Target, a bacterial carrier domain-containing protein: MSLEKNIAEVFALPESAVVDGLALSDIPAWDSLAHMMLIVRLEETYQIQFSGDEIADLRSVGDIRATLQGHGASV

Starting nanobody binder, numbered sequentially along the chain: QLQLVESGGGLVQAGGSMRLSCAASGSVGGYIFGWHRQAPGKQRELVAAIAAGLTYYDDSVKGRFTISRDNTKNTVYLQMNSLKVEDTAVYYCARLDYYDIHGAIYWGQGTQVTVSS

Structure prediction before any mutation:
Amino acid sequence: MSLEKNIAEVFALPESAVVDGLALSDIPAWDSLAHMMLIVRLEETYQIQFSGDEIADLRSVGDIRATLQGHGASV
Amino acid sequence: QLQLVESGGGLVQAGGSMRLSCAASGSVGGYIFGWHRQAPGKQRELVAAIAAGLTYYDDSVKGRFTISRDNTKNTVYLQMNSLKVEDTAVYYCARLDYYDIHGAIYWGQGTQVTVSS
């Protein structure tokens, strides 16, 4: 499942709305439970563990992509 | 195959404190664990969850309940302070599905918490 599809499912968005410039704070369905679910999905999918500092610095879809790429994920 | 056993429930006066424990037969790290509760005549509801250094709390318990875990003991805890009569319920430990966090892959048998006025 693509990064965009994972984000779209968790936040109840059309996949087409998931672009790098999308700020997490602008997502209507964002809450701490949805955020937790996304983090665990991505860790399992890409077999990585986010640090606490990485999680705190995630503000946009682009940040998520860049952080995953920093862990070696092909996203 | 994962077995979850809750303990620590019982009778407590309103305003009191209680800690629930959930002993898992396998690792609790790397997964989402939560506590649900079911009051008489109500649906089971997620109260708190923990994963990846993050915590979640239902608004009805924020500031009063604290979820935590000890990965070396394979145990998840729920510290409940400032208890109210409406907190009376059977409390269930669960490993949650990261595709549907309101559902669980594994459930415990539950432990009764009764808060008297």
């Amino acid at each position: 499942m693509s990064l965009e599809k994972n984000i779209a499912e968790v936040f109840a968005l059309p996949e087409s709305a998931v672009v790098d410039g999308l700020a997490l704070s602008d997502i209507p369905a964002w809450d701490s439970l949805a955020h937790m679910m996304l983090i665990v999905r991505l860790e399992e999918t890409y077999q990585i563990q986010f640090s606490g500092d990485e999680i705190a610095d995630l503000r946009s879809v682009g940040d998520i992509r860049a952080t995953l790429q920093g862990h070696g994920a092909s996203v | 195959q994962l077995q979850l056993v809750e303990s620590g429930g019982g009778l407590v006066q309103a305003g009191g404190s209680m800690r629930l424990s959930c002993a898992a037969s396998g690792s609790v790290g790397g997964y989402i664990f939560g506590w649900h509760r079911q009051a008489p005549g109500k649906q089971r509801e997620l109260v708190a969850a923990i994963a990846a250094g993050l915590t979640y709390y239902d608004d009805s318990v924020k500031g009063r309940f604290t979820i935590s875990r000890d990965n070396t003991k394979n145990t998840v805890y729920l510290q409940m302070n400032s208890l109210k009569v409406e907190d009376t319920a059977v409390y269930y430990c669960a490993r949650l599905d990261y595709y549907d966090i309101h559902g669980a892959i594994y459930w415990g048998q539950g432990t009764q918490v009764t808060v008297s006025s």

All structures and changes in binding described here are computed predictions, not measurements.

## Variant 1: Y56->L

The CDR2 mutation Y56->L is disfavored by the calculation relative to the starting design, which remains the reference. Binder Y56 rests against target L33, and with leucine the complex cannot be modelled reliably. Leucine is hydrophobic but may be a poor substitute for the broad face of a ring.

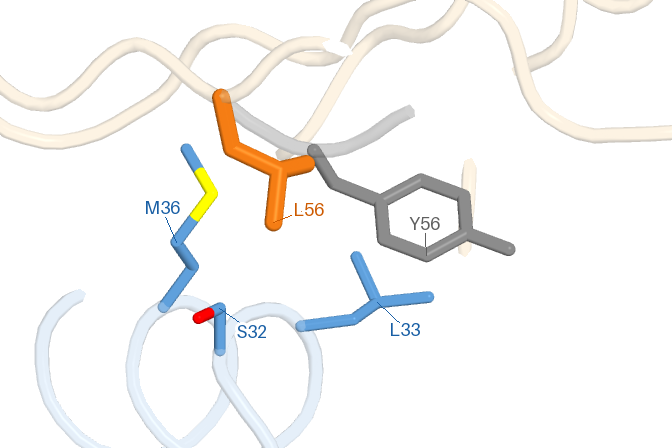
Binder Y56->L near target S32, L33 and M36, with the old side chain in gray, the new one in orange and target residues in blue. Only one of the repeated predictions is pictured each time, with dashes for its possible hydrogen bonds; the description keeps to bonds found in a majority of the models.

## Variant 2: A49->I

The calculation strongly disfavors A49->I, also in CDR2. Binder A49 only grazes target L33 and M36, and the isoleucine variant has no dependable placement. The space beside these residues may admit a methyl group but little more.

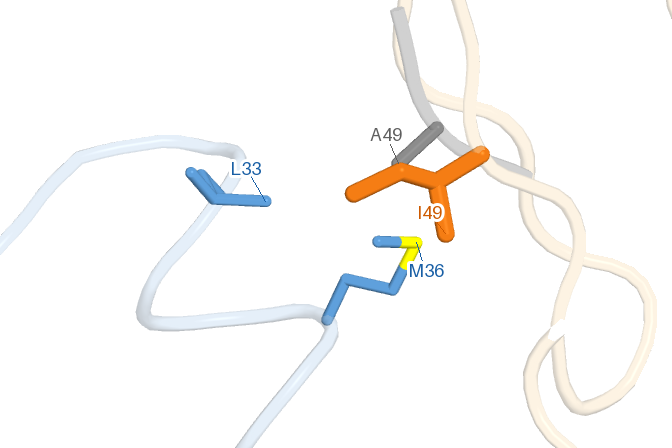
Binder A49->I beside target L33 and M36.

## Variant 3: Y56->W

Y56->W in CDR2 is favored and becomes the reference. Tryptophan keeps the contact with target L33, while the rest of the loop gains others: binder A52 meets target I39, binder L54 meets target H35, and binder T55 forms a backbone hydrogen bond to target S32. The larger ring may seat CDR2 more closely against this helix.

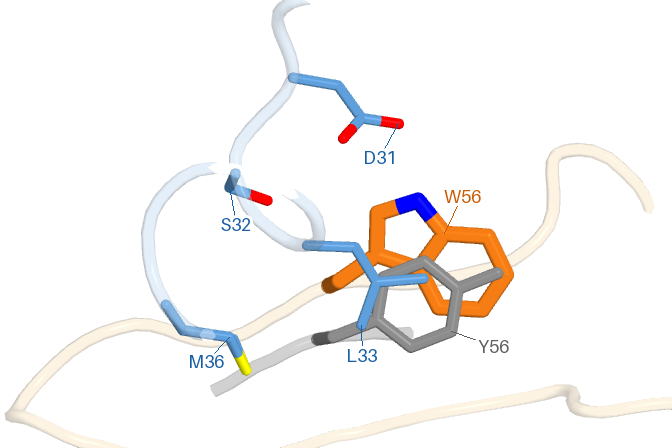
Binder Y56->W with target D31, S32, L33 and M36.

## Variant 4: Y98->W

In CDR3, Y98->W is strongly disfavored. Binder Y98 lies against target V40, R41 and E44 and hydrogen bonds to E44, whereas tryptophan yields no trustworthy complex. Added bulk, loss of the polar hydroxyl tip, or both could be responsible.

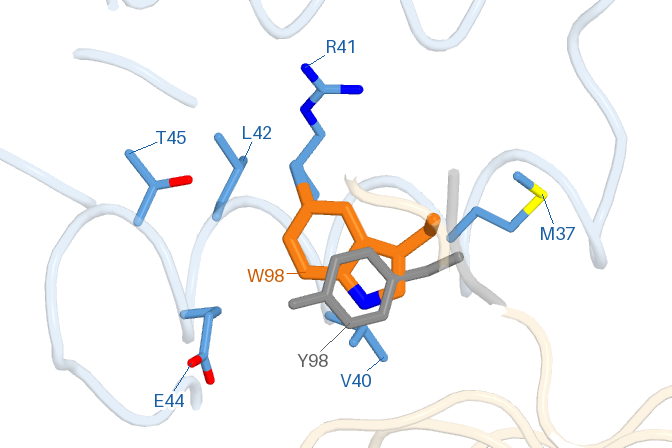
Binder Y98->W among target residues including V40, R41 and E44.

## Variant 5: I101->P

The CDR3 mutation I101->P is about neutral and is not retained. Isoleucine touches target L33 and M37, while proline reaches only M37, and the hydrogen bond from binder Y98 to target E44 also disappears. The contacts do not explain why these losses are tolerated.

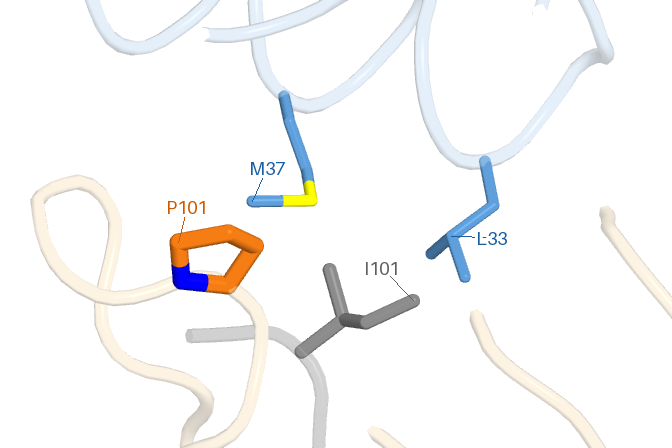
Binder I101->P next to target L33 and M37.

## Variant 6: Y99->N

Y99->N in CDR3 is heavily disfavored by the calculation. Binder Y99 lies along target R41, and with asparagine the binding arrangement becomes uncertain. An aromatic ring can cover an arginine's flat charged group and aliphatic stem, which a short amide probably cannot do.

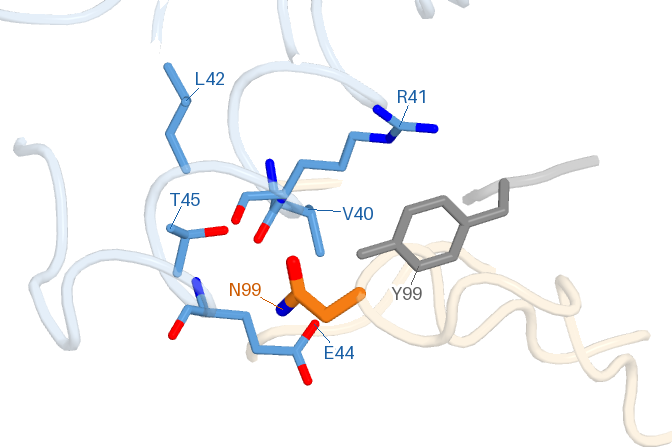
Binder Y99->N, superposed on the reference pose, near target V40, R41, L42, E44 and T45.

## Variant 7: I32->T

The calculation strongly disfavors the CDR1 mutation I32->T. Binder I32 sits on a hydrophobic patch formed by target M36, M37 and V40, and the threonine variant cannot be placed with confidence. Threonine keeps the branched shape but is shorter and carries a hydroxyl, which likely suits this nonpolar surface poorly.

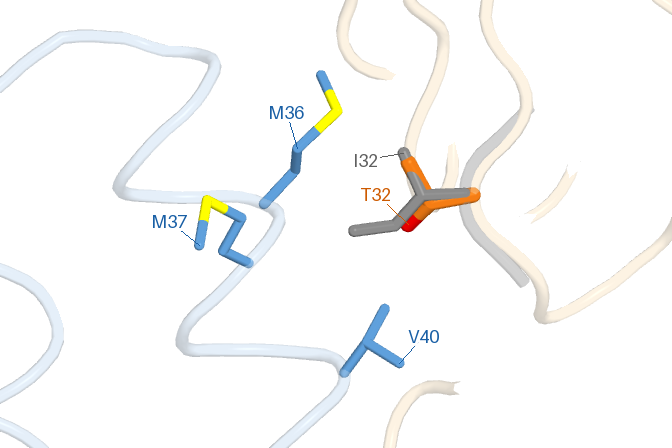
Binder I32->T, overlaid on the reference pose, with target M36, M37 and V40.

## Variant 8: L54->F

L54->F in CDR2 is disfavored by a wide margin. Leucine fits against target H35, M36 and I55, while phenylalanine gives no well-defined complex. Since both are hydrophobic, the size and rigid shape of the ring are the likelier problem.

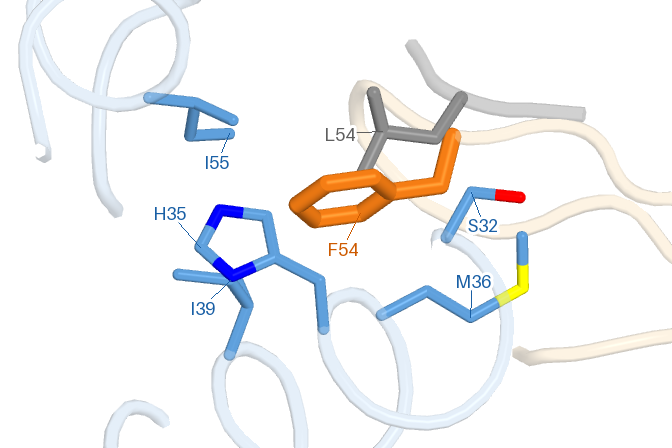
Binder L54->F, superposed on the reference pose, with target S32, H35, M36, I39 and I55.

## Variant 9: G30->V

In CDR1, G30->V is disfavored. Like glycine, valine makes only marginal contact with target V40, and the backbone hydrogen bond between binder T55 and target S32 is lost. A branched residue may restrict the loop and shift the binder without adding useful packing.

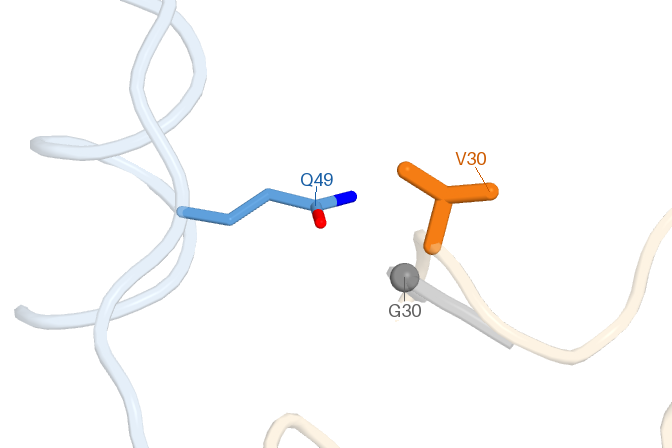
Binder G30->V shown with target Q49.

## Variant 10: I50->Y

The CDR2 mutation I50->Y is strongly disfavored. Binder I50 scarcely reaches target M36, yet tyrosine leaves the complex without a reliable model. So slight a contact does not account for the result, and the ring may instead disturb the nanobody's own packing.

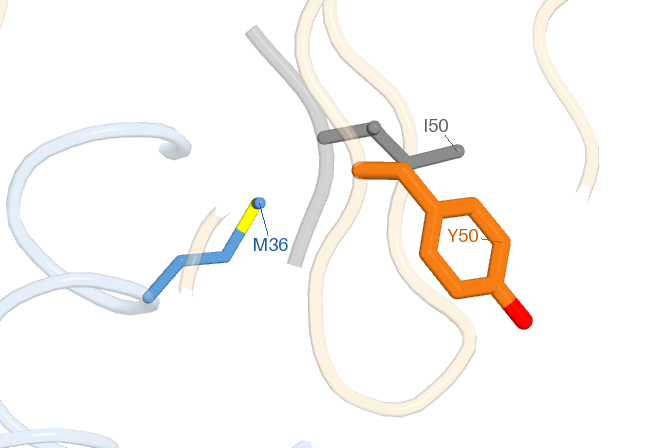
Binder I50->Y near target M36.

## Variant 11: Y98->E

The calculation favors Y98->E in CDR3, which joins W56 in the new reference. Glutamate keeps the contacts with target V40 and R41, gives up the packing and hydrogen bond with target E44, and makes a backbone hydrogen bond to R41. Its negative charge may complement the arginine, although no salt bridge is seen in the model.

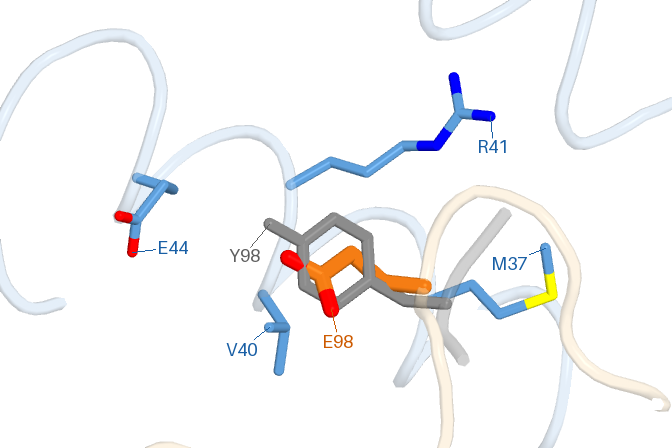
Binder Y98->E with target M37, V40, R41 and E44.

## Variant 12: W56->S

W56->S in CDR2 is disfavored. Serine still touches target L33 and adds packing and a hydrogen bond with target S32, while binder A49 gains contact with target M36. However, the contacts that arrived with tryptophan are lost: binder A52, L54 and T55 with target I39, H35 and S32, respectively. This supports the idea that the large ring helps position the whole loop.

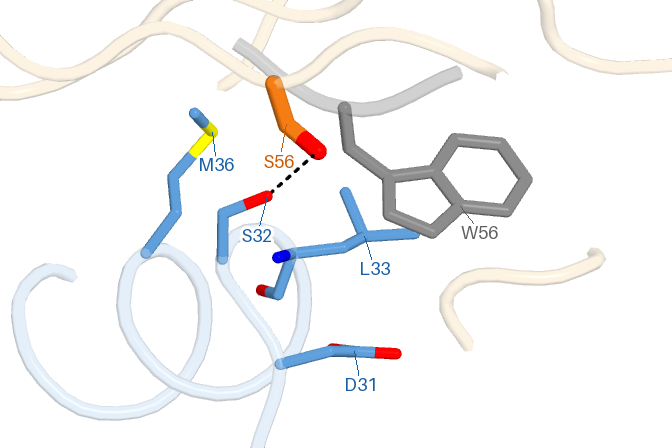
Binder W56->S beside target D31, S32, L33 and M36.

## Variant 13: E98->F

The CDR3 mutation E98->F is heavily disfavored. Phenylalanine retains contact with target V40 but loses both the packing and the backbone hydrogen bond with target R41. Elsewhere, binder I32 parts from target M36, binder A52 from target I39, and binder T55 loses its bond to target S32. Taken with the tyrosine and tryptophan results, this suggests that position 98 prefers a side chain with a polar tip near the target's charged residues.

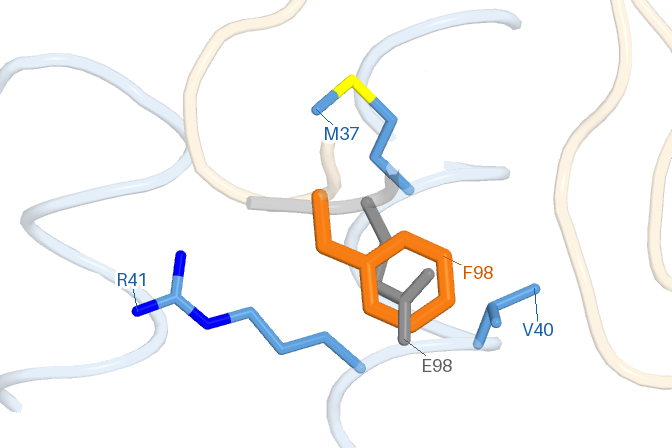
Binder E98->F near target M37, V40 and R41.

## Variant 14: Y99->M

The calculation strongly disfavors Y99->M in CDR3. The mutation removes the ring that lies against target R41, and no dependable complex emerges. With both methionine and asparagine faring badly, the aromatic face or hydroxyl of tyrosine appears hard to replace.

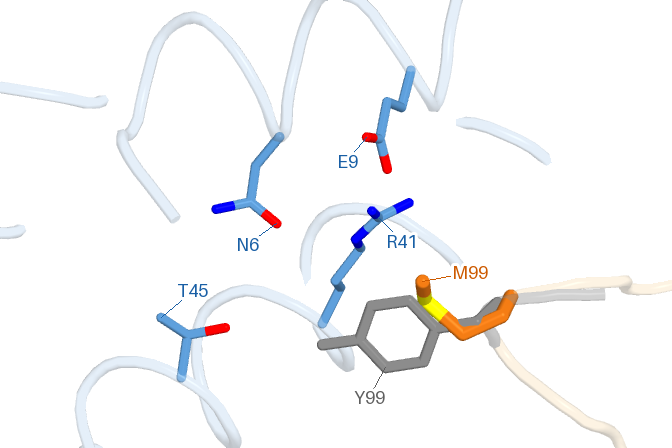
Binder Y99->M with target N6, E9, R41 and T45.

## Variant 15: G30->S

G30->S in CDR1 is neither favored nor disfavored, so the reference keeps glycine. A glancing contact with target V40 gives way to one with target Q49. Binder Y31 now meets target E44, and binder R95 forms a salt bridge with the same residue. These additions bring no predicted benefit, perhaps because exposed charges are already well satisfied by water.

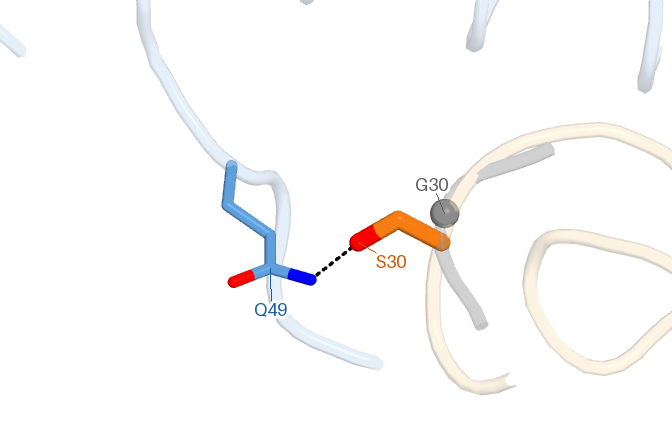
Binder G30->S shown with target Q49.

## Variant 16: W56->A

In CDR2, W56->A is strongly disfavored. Alanine touches target S32 and L33, where tryptophan touches L33, but binder I32 loses target M36 and binder T55 loses its backbone hydrogen bond to target S32. Alanine offers neither the ring's surface nor serine's hydrogen bond, which may explain why it fares worse than either.

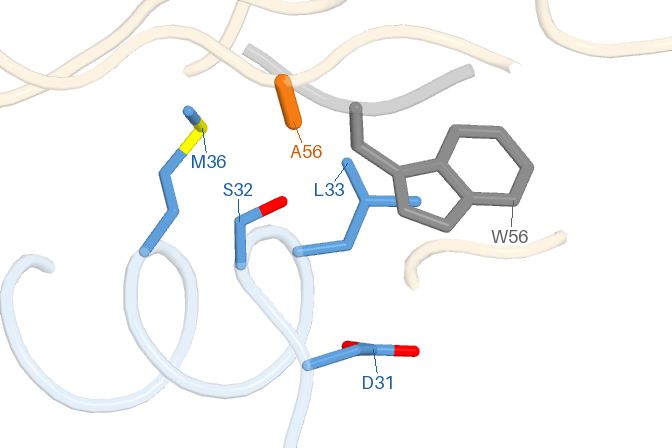
Binder W56->A next to target D31, S32, L33 and M36.

## Variant 17: L54->I

The CDR2 mutation L54->I is favored by the calculation and is carried forward with W56 and E98. Isoleucine preserves the contacts with target H35 and M36 and adds target S32, while binder A49 settles against target M36. Moving the branch closer to the backbone seems to improve the fit without the bulk of phenylalanine.

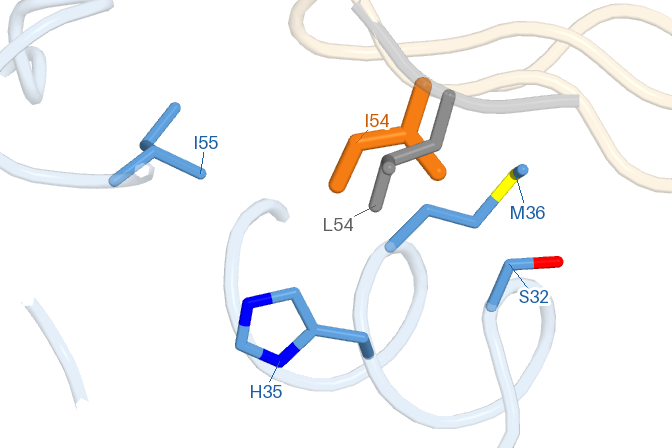
Binder L54->I with target S32, H35, M36 and I55.

## Variant 18: A49->Y

A49->Y in CDR2 is disfavored by a large margin. Alanine now contacts target M36 directly, and the tyrosine variant cannot be positioned reliably. As with isoleucine here, a larger side chain probably crowds a closely fitted part of the interface.

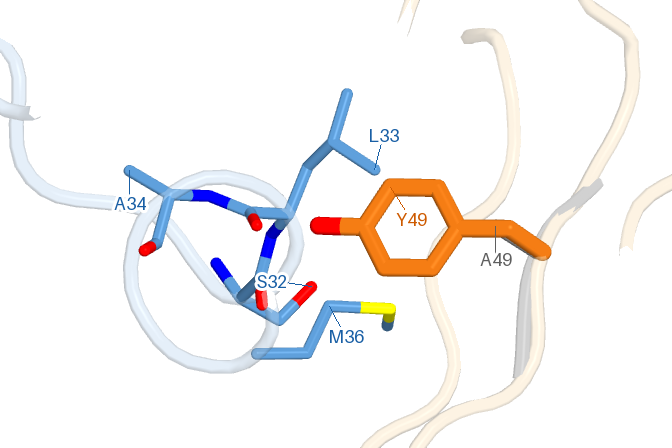
Binder A49->Y, overlaid on the reference pose, with target S32, L33, A34 and M36.

## Final design and preferences of the target

The best design combines L54->I, Y56->W and Y98->E. The calculation favors it strongly over the starting nanobody, and its interface is predicted with confidence.

Final sequence: QLQLVESGGGLVQAGGSMRLSCAASGSVGGYIFGWHRQAPGKQRELVAAIAAGITWYDDSVKGRFTISRDNTKNTVYLQMNSLKVEDTAVYYCARLDEYDIHGAIYWGQGTQVTVSS

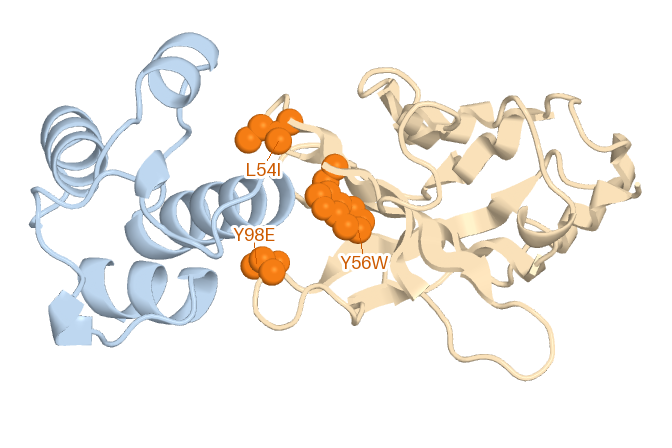
The whole final complex, with the target in pale blue, the binder in pale orange and side chains that differ from the start as orange spheres.

The predictions favor a binder that covers the hydrophobic helical surface of target L33, M36, M37, I39 and V40 with closely fitting side chains. In CDR2, this means a large aromatic W56 against target L33, a branched aliphatic I54 against target S32, H35 and M36, and a small A49 against target M36. Binder A51, A52 and the T55 backbone hydrogen bond extend this surface, and framework L46 also meets target L33, although these positions are untested. In CDR1, nonpolar I32 spans target M36, M37 and V40. In CDR3, I101 covers target L33 and M37, with proline doing about as well.

Near target R41, the predictions favor tyrosine at binder position 99 and glutamate at 98, even though E98 ends up close to the like charge of target E44. They argue against enlarging binder A49, placing tyrosine at 50 or phenylalanine at 54, removing the rings at 56 and 99, and introducing threonine at 32, valine at 30, or phenylalanine or tryptophan at 98. Extra polar contacts alone do not ensure better predicted binding, and the favored mutations all preserve the central hydrophobic packing.